The binder covered a surface of a nuclear transport factor 2 family protein from Gammaproteobacteria where strands, helices and loops came together. The target's strands contributed residues such as Leu55, Trp62, Phe104, Val113 and Arg137, its helices Phe34, Ile37 and Leu67, and its loops Glu75, Tyr76 and Lys108. Those positions are given for orientation along the target chain below.

Target sequence: MYRIFLTLLLQFVVSINSQASTEVEVFEPIDKLFAAISNVKHQDMRATVTESFVLLEDGEVWTIEDLISVVSPSEYARTNFFSIINIETMNDIALVNYWNKANFDNKKSSEDVIWLESAVIKKVNGMWLILQMHSTRLEPNAVSENVVFTQQKI

The starting design was a 68-residue minibinder with two helices and a short C-terminal tail: MSRRELRELMLAIHDIIRPPIDEIEEPLEEIEEENGGEETEETKEIEEELDEIERELMKVHVEYKYII

In silico complex, binder last:
Amino acid sequence: MYRIFLTLLLQFVVSINSQASTEVEVFEPIDKLFAAISNVKHQDMRATVTESFVLLEDGEVWTIEDLISVVSPSEYARTNFFSIINIETMNDIALVNYWNKANFDNKKSSEDVIWLESAVIKKVNGMWLILQMHSTRLEPNAVSENVVFTQQKI
Amino acid sequence: MSRRELRELMLAIHDIIRPPIDEIEEPLEEIEEENGGEETEETKEIEEELDEIERELMKVHVEYKYII
């Protein structure tokens, strides 16, 4: 009698683990893009996106090279944080909606900037790459109190 | 003025104003060394004003430099 219950419980646990692993893989190129921005590693930025990548931001259309052109050394250390809203994966396409926070710090002062973003991630030759990103800068007080940010590990 | 032109202007303003602040801070440190490593009332007031200017410059910089 309990063997059926244990089998269903095992299948449930395996299903949860598989879903979490997929979400980590799909988010990885976003994670790597922001780590590359923080470390000013232009080739690492190029490696996260498809050949046809576009960023849509505040009425502008940016290529990866346009984005790279504004990523340069700064006296302010950048640390990123994320809060995933949802991830939907269908075959080789994933839609990722998330809050993006960056902290900027120079030992005297600290400033947070927050965006609300969506990304389309495409699997190309076995690798998840960013096909498209849309980003909206938020006013400091526009973020809901129930958003929980997790610091990026790099 | 376009958004890109405004962005370039505001980043340039940051880069012009930021280095002179460091040049003002050096003499303040020398005065404090001559005062046994302690702030004077005058160096403290100047340092507080510079700290506020630096915070505002940081806000300008992060507002315009980072699109994501």

All structures and binding effects here were computed, and only experiments could confirm them. Each candidate was made from the current lead, the best design up to that point, and compared with it. Edits always refer to binder residues.

The first candidate combined Tyr66→Trp and Ile68→Asp in the tail. Tyr66 had lain against target Arg78, Phe104 and Trp115, and Ile68 against target Phe34, Ile37, Leu55 and Leu67. The binder with both edits was a weaker predicted hit than the starting design, which remained the lead. Trp66 still met target Arg78 and Phe104, but Asp68 kept only Phe34 of its nonpolar partners and, despite new hydrogen bonds, sat near the like charges of target Glu57 and Glu117. An acid in this greasy spot was a plausible cause, although the two edits were not separated.

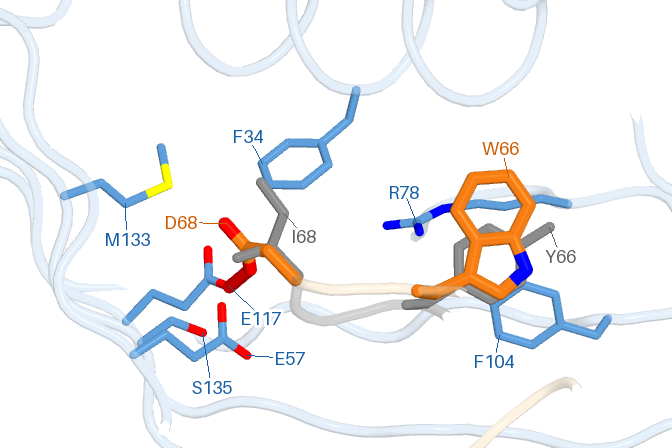
Tyr66→Trp and Ile68→Asp near target Phe34, Glu57, Arg78, Phe104 and Glu117, with old side chains in gray, new ones in orange and target residues in blue. Throughout, dashed lines are the polar contacts of just the one model drawn; the text counts only contacts that most of the models share.

The next candidate paired Glu54→Asn in the second helix with Ile67→Pro in the tail. Glu54 had formed a salt bridge with target Lys108, and Ile67 had rested on target Leu55, Glu57, Trp62 and Leu67. The predicted affinity came out ahead, and this became the current lead. Asn54 hydrogen-bonded to target Asn106 and Ser109. Pro67 kept the isoleucine's partners and its backbone hydrogen bond to target Trp115, and added another to Ser135. Proline may have stiffened the tail in a suitable shape, but neither edit could be credited alone.

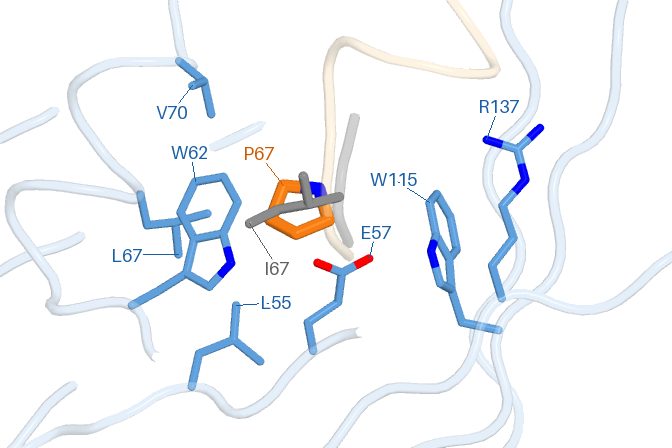
Ile67→Pro beside target Leu55, Glu57, Trp62, Leu67 and Trp115.

Arg4→Gln changed a residue early in the first helix that, in the current lead, formed a salt bridge with target Asp66. Taken on its own, the edit appeared binding-neutral in the model and was not kept. Gln4 only grazed target Glu60, suggesting that the lost ion pair had contributed little.

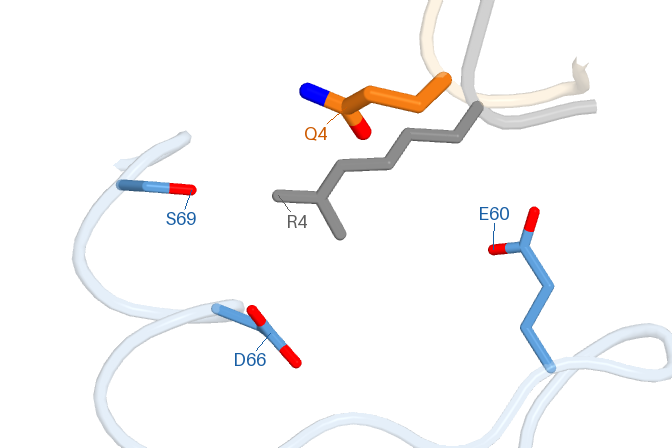
Arg4→Gln with target Glu60, Asp66 and Ser69.

Asn54→Tyr replaced the residue hydrogen-bonded to target Asn106 and Ser109. Modelled against the target, the variant showed essentially no change in affinity, so Asn54 stayed. The tyrosine kept a hydrogen bond to Asn106 and leaned on that residue and target Lys108. The added packing may have offset the lost bond to Ser109.

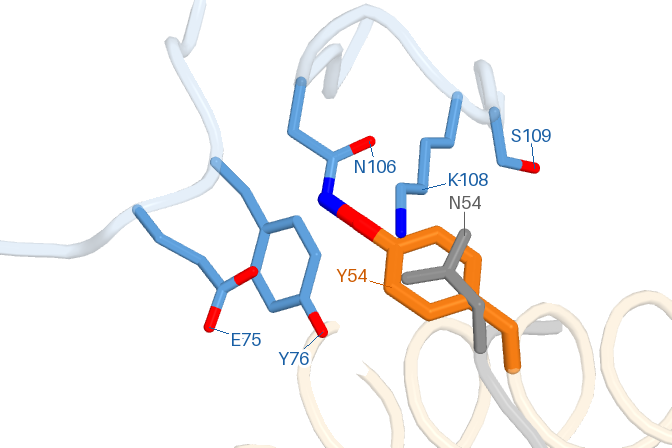
Asn54→Tyr beside target Asn106, Lys108 and Ser109.

Met58→Tyr and Lys59→Met were made together in the second helix. Met58 had nestled among target Tyr76, Phe104 to Asn106 and Ser109 to Glu111, whereas Lys59 had hardly reached target Glu111. Following these edits, the binder was predicted to bind more weakly, and both were dropped. Tyr58 hydrogen-bonded to the target backbone at Phe104 and Glu111 but no longer packed against Phe104, and Met59 found no lasting partner. The rigid ring may have fitted poorly, though the removal of the lysine could also have mattered.

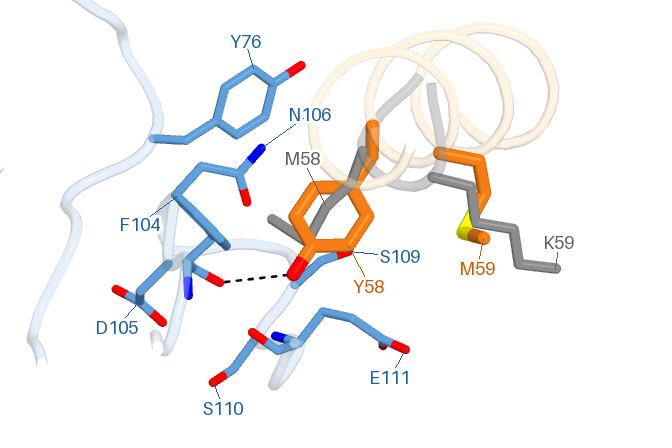
Met58→Tyr and Lys59→Met near target Tyr76, Phe104, Ser109 and Glu111.

Arg7→Phe and His14→Phe put two phenyl rings on the first helix. Arg7 had paired with target Glu57 and Glu60 and touched Trp62, while His14 had hydrogen-bonded to target Glu75 and Tyr76. The computed outcome was a less stable complex, and the lead stood. Neither phenylalanine held a steady contact with the target. These sites probably called for polar side chains, although the cost could not be divided between them.

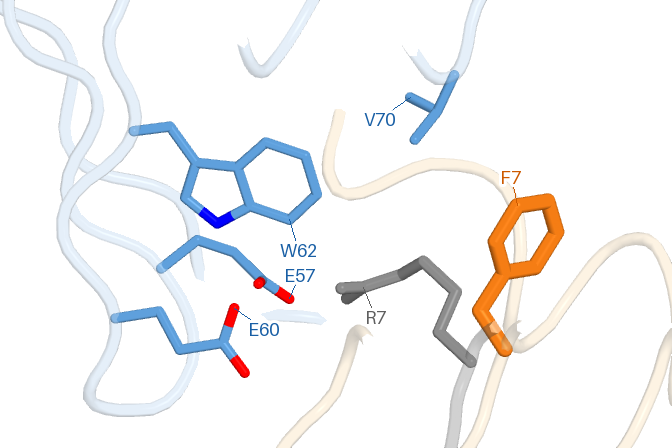
Arg7→Phe near target Glu57, Glu60, Trp62 and Val70.

His61→Pro altered a residue late in the second helix that lay against target Tyr76 and Phe104. The binder with this edit was a far weaker predicted hit than the current lead and was discarded. Pro61 touched only Tyr76, and binder Lys65 lost its hydrogen bond to the backbone of target Val70. Proline lacks the amide hydrogen that a helix relies on, so it probably distorted the approach to the tail as well as giving up the contact with Phe104.

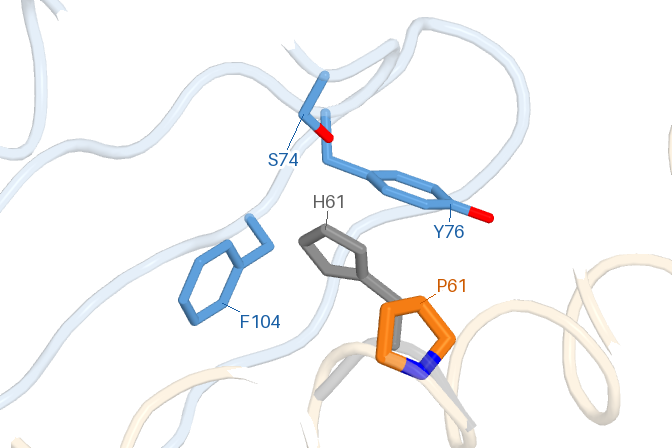
His61→Pro with target Ser74, Tyr76 and Phe104.

Tyr66→Arg exchanged the tail's aromatic ring, which in the current lead rested on target Ile37 and Phe104, for a positive charge. The variant's predicted affinity came out far behind, and Tyr66 was retained. Arg66 left both partners and merely brushed target Val70. The likely reason was that a charged side chain could not replace the ring in such nonpolar surroundings.

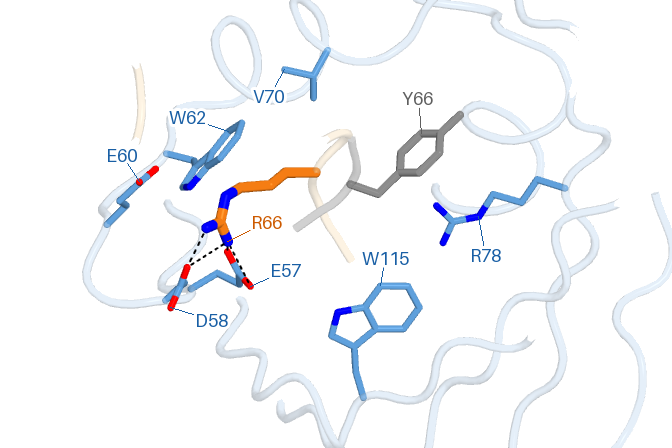
Tyr66→Arg with target residues including Trp62, Val70, Arg78 and Trp115.

Glu63→Met changed a residue at the end of the second helix that held target Arg137 through both a salt bridge and a backbone hydrogen bond. By itself, the edit appeared neutral for predicted binding, and the lead was unchanged. Met63 kept the backbone bond, so the charge pairing seemed dispensable in this design.

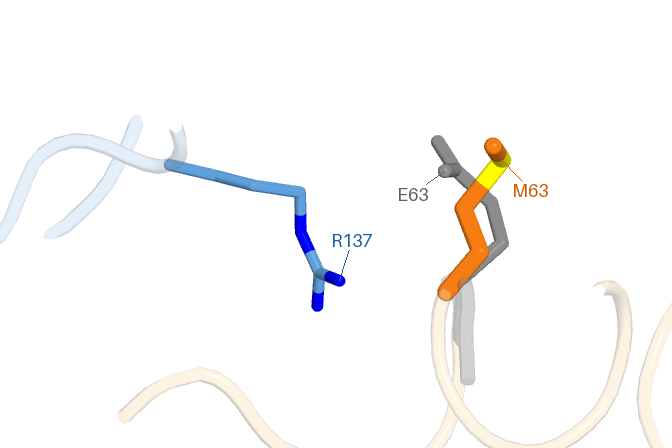
Glu63→Met beside target Arg137.

Glu29→Gln neutralized a first-helix residue that formed a salt bridge with target Lys108. The variant showed no appreciable change in computed affinity and was not adopted. Gln29 made no persistent contact with the target. Other binder acids lay near Lys108, which may have made this one redundant.

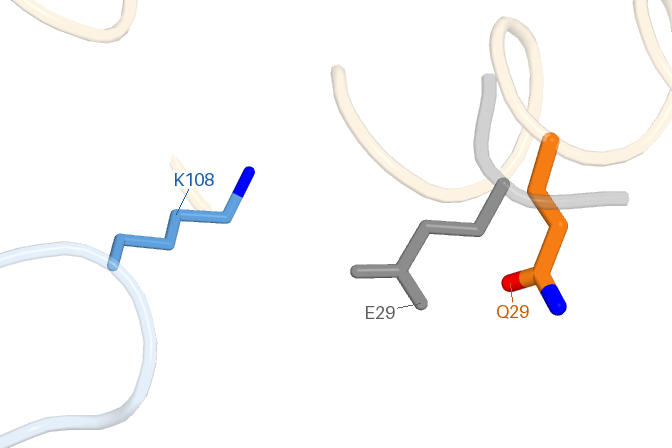
Glu29→Gln near target Lys108.

His14→Lys replaced the first-helix residue that hydrogen-bonded to target Glu75 and Tyr76 and lay against the latter's ring. Following the edit, the binder was expected to bind about as strongly as before, and His14 stayed. Lys14 formed a salt bridge with Glu75 but left Tyr76. One polar interaction apparently stood in for another, which the earlier phenylalanine had not managed.

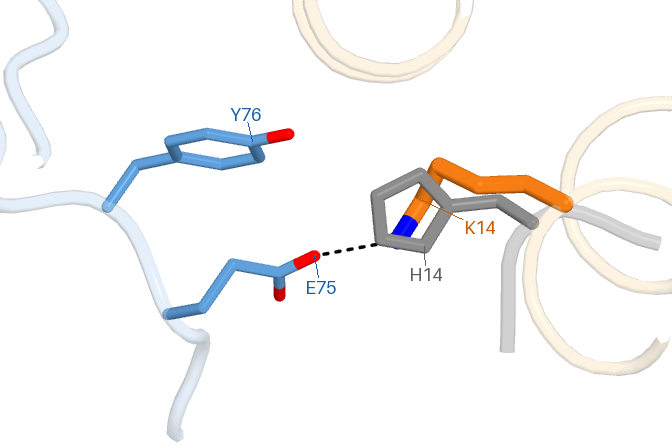
His14→Lys with target Glu75 and Tyr76.

Val62→Ile enlarged a second-helix side chain seated on target Phe104, Glu111 and Val113. In the prediction, the complex was left about as stable as before, so the valine was kept. Ile62 met the same residues and preserved a backbone hydrogen bond to target Arg137, while binder Glu63 lost its salt bridge to that arginine. The extra carbon seemed to bring no net benefit.

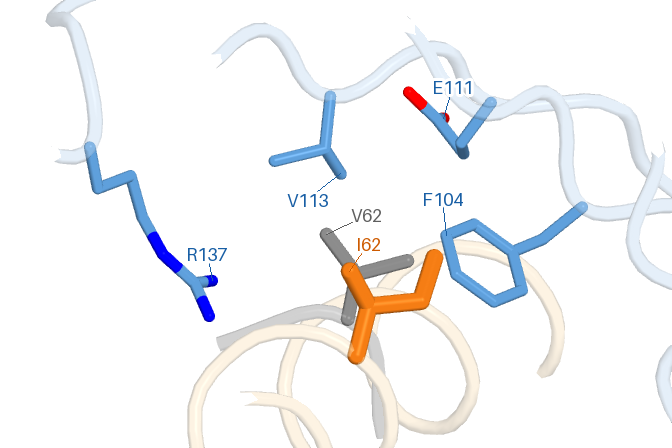
Val62→Ile among target Phe104, Glu111, Val113 and Arg137.

Met58→Ile returned to the second-helix residue lying among target Tyr76, Phe104 to Asn106 and Ser109 to Glu111. The binder with this edit was a stronger predicted hit and became the current lead. Ile58 gave up target Asp105 and Asn106 but kept the rest, including both aromatic rings, and binder Arg18 regained a salt bridge with target Glu75. A compact, branched side chain may have settled here more readily than flexible methionine or the bulky tyrosine tried earlier.

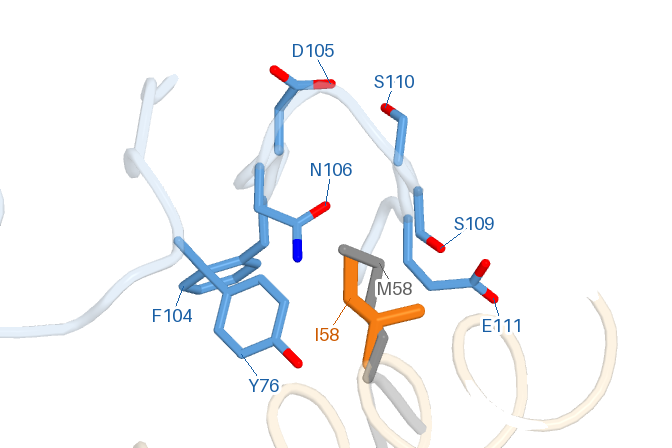
Met58→Ile among target Tyr76, Phe104, Asn106, Ser109 and Glu111.

Asp22→Asn removed the charge from a first-helix residue that formed a salt bridge with target Lys108. Set against the current lead, the variant's predicted affinity came out ahead, and the edit was carried forward. Asn22 held Lys108 through a hydrogen bond instead, and binder Arg18, a turn away, gained a hydrogen bond to target Tyr76. Losing a neighboring acid may have freed that arginine to face the target, while binder Glu25 still supplied a countercharge for Lys108.

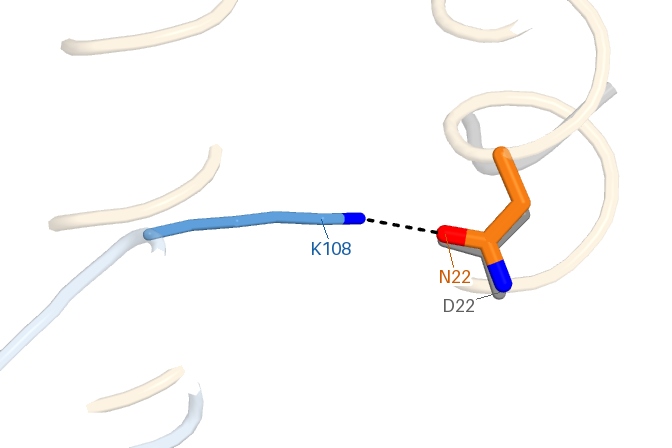
Asp22→Asn beside target Lys108.

Arg18→Lys kept the positive charge of a first-helix residue that paired with target Glu75, hydrogen-bonded to Tyr76 and sat near the like charge of Lys108. Taken alone, the edit appeared to disfavor binding in the model and was set aside. Lys18 preserved the salt bridge but not the bond to Tyr76, and binder Asn22 and Asn54 both lost contact with Lys108. Charge alone seemed insufficient, perhaps because arginine's broad guanidinium group could serve two partners at once.

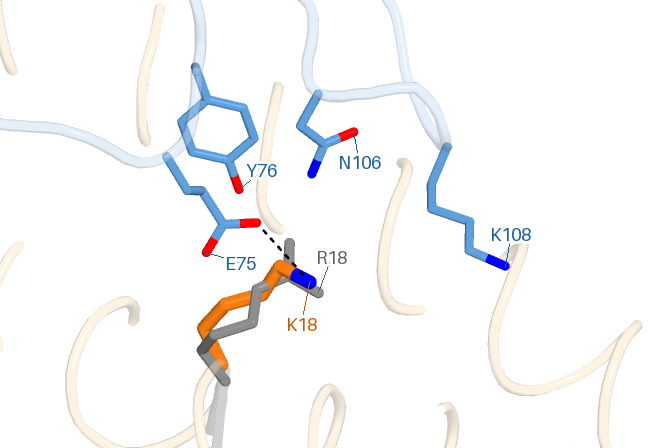
Arg18→Lys with target Glu75, Tyr76 and Lys108.

Val62→Ala and Glu63→Lys changed neighbors at the end of the second helix. Val62 had sat on target Phe104, Glu111 and Val113, and Glu63 had paired with target Arg137. The variant showed a loss in predicted affinity, and neither edit was kept. Ala62 no longer reached Glu111, and Lys63 placed a positive charge against Arg137. New contacts from binder Asp51 and Arg55 to target Ser109 and Glu111 did not make up the difference. Thinner packing, charge repulsion or both could have been responsible.

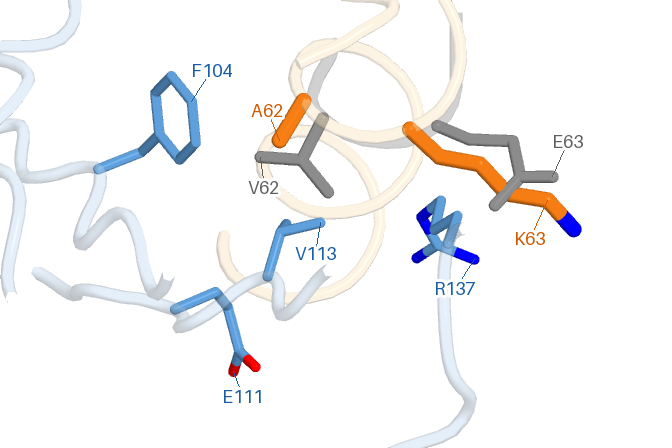
Val62→Ala and Glu63→Lys near target Phe104, Glu111, Val113 and Arg137.

Arg18→Leu put a nonpolar side chain in place of the arginine that linked target Glu75 and Tyr76. After this edit, the binder was predicted to bind more weakly, so Arg18 remained. Leu18 still touched Glu75 but made neither polar interaction, although binder Asn22 picked up a hydrogen bond to Glu75. Both lysine and leucine had lost the bond to Tyr76, which suggested that it mattered.

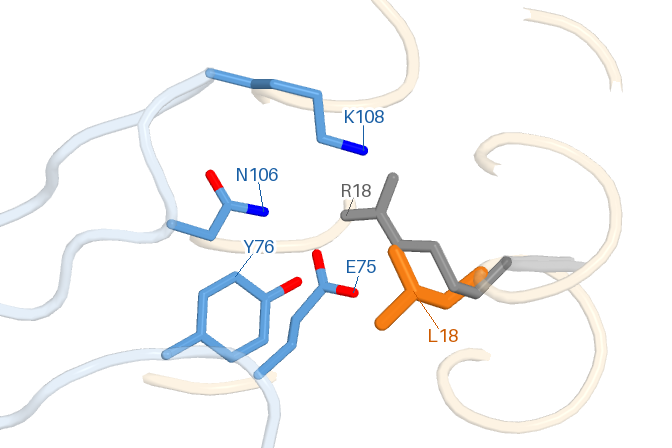
Arg18→Leu with target Glu75, Tyr76 and Lys108.

Val62→Ile was tried again, now in a lead carrying Ile58 and Asn22, with the valine still resting on target Phe104, Glu111 and Val113. The computed outcome was a greatly destabilized complex, and the edit was rejected. Ile62 kept the same partners, binder His61 gained a hydrogen bond to target Ser74, and binder Arg18 lost its bond to target Tyr76. These shifts did not readily explain so large a drop. Since the edit had been neutral before, Ile58, one turn away, may have left less room for it.

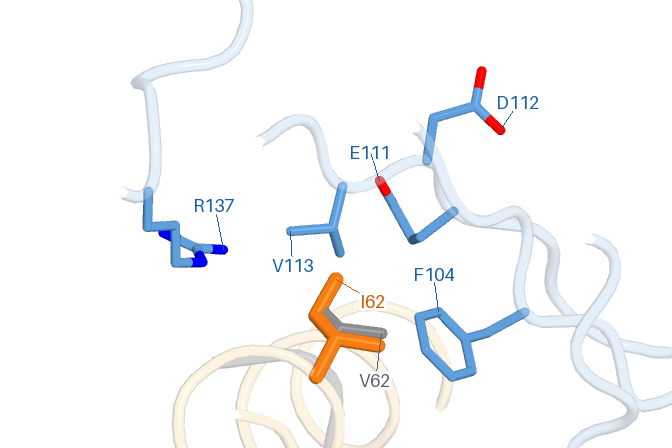
Val62→Ile in the Ile58 and Asn22 background, with target Phe104, Glu111, Val113 and Arg137.

The best design overall carried Asp22→Asn, Glu54→Asn, Met58→Ile and Ile67→Pro. It was predicted to bind far better than the starting design, and its interface was modelled with confidence.

Final sequence: MSRRELRELMLAIHDIIRPPINEIEEPLEEIEEENGGEETEETKEIEEELDEINRELIKVHVEYKYPI

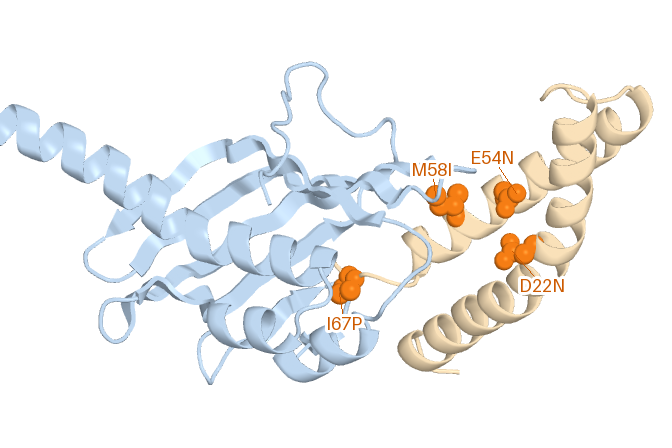
The whole final complex, with the target in pale blue, the binder in pale orange and the side chains that differ from the start as orange spheres.

For this target, the predictions favored a nonpolar core supplied by the binder's second helix and tail. Target Tyr76, Phe104 and Val113 were best covered by compact isoleucine at binder position 58, histidine at 61 and valine at 62. In the tail, the favored arrangement put an aromatic ring at 66 against target Ile37 and Phe104, proline at 67 against target Leu55 and Trp62, and isoleucine at 68 among target Phe34, Ile37 and Leu67.

Around that core, the predictions favored polar side chains: arginine at binder position 18 for target Glu75 and Tyr76, neutral asparagine at 22 for target Lys108, arginine at 7 for target Glu60, and histidine or lysine at 14. Position 54 accepted asparagine or tyrosine, and the salt bridges from positions 4, 29 and 63 could each be given up at little predicted cost.

The clearest things to avoid were proline at binder position 61, arginine at 66, lysine or leucine at 18, and isoleucine at 62 once Ile58 and Asn22 were present. An acid at 68, tyrosine at 58, phenylalanine at 7 or 14, alanine at 62 and lysine at 63 were also suspect, though each was tested only alongside another edit.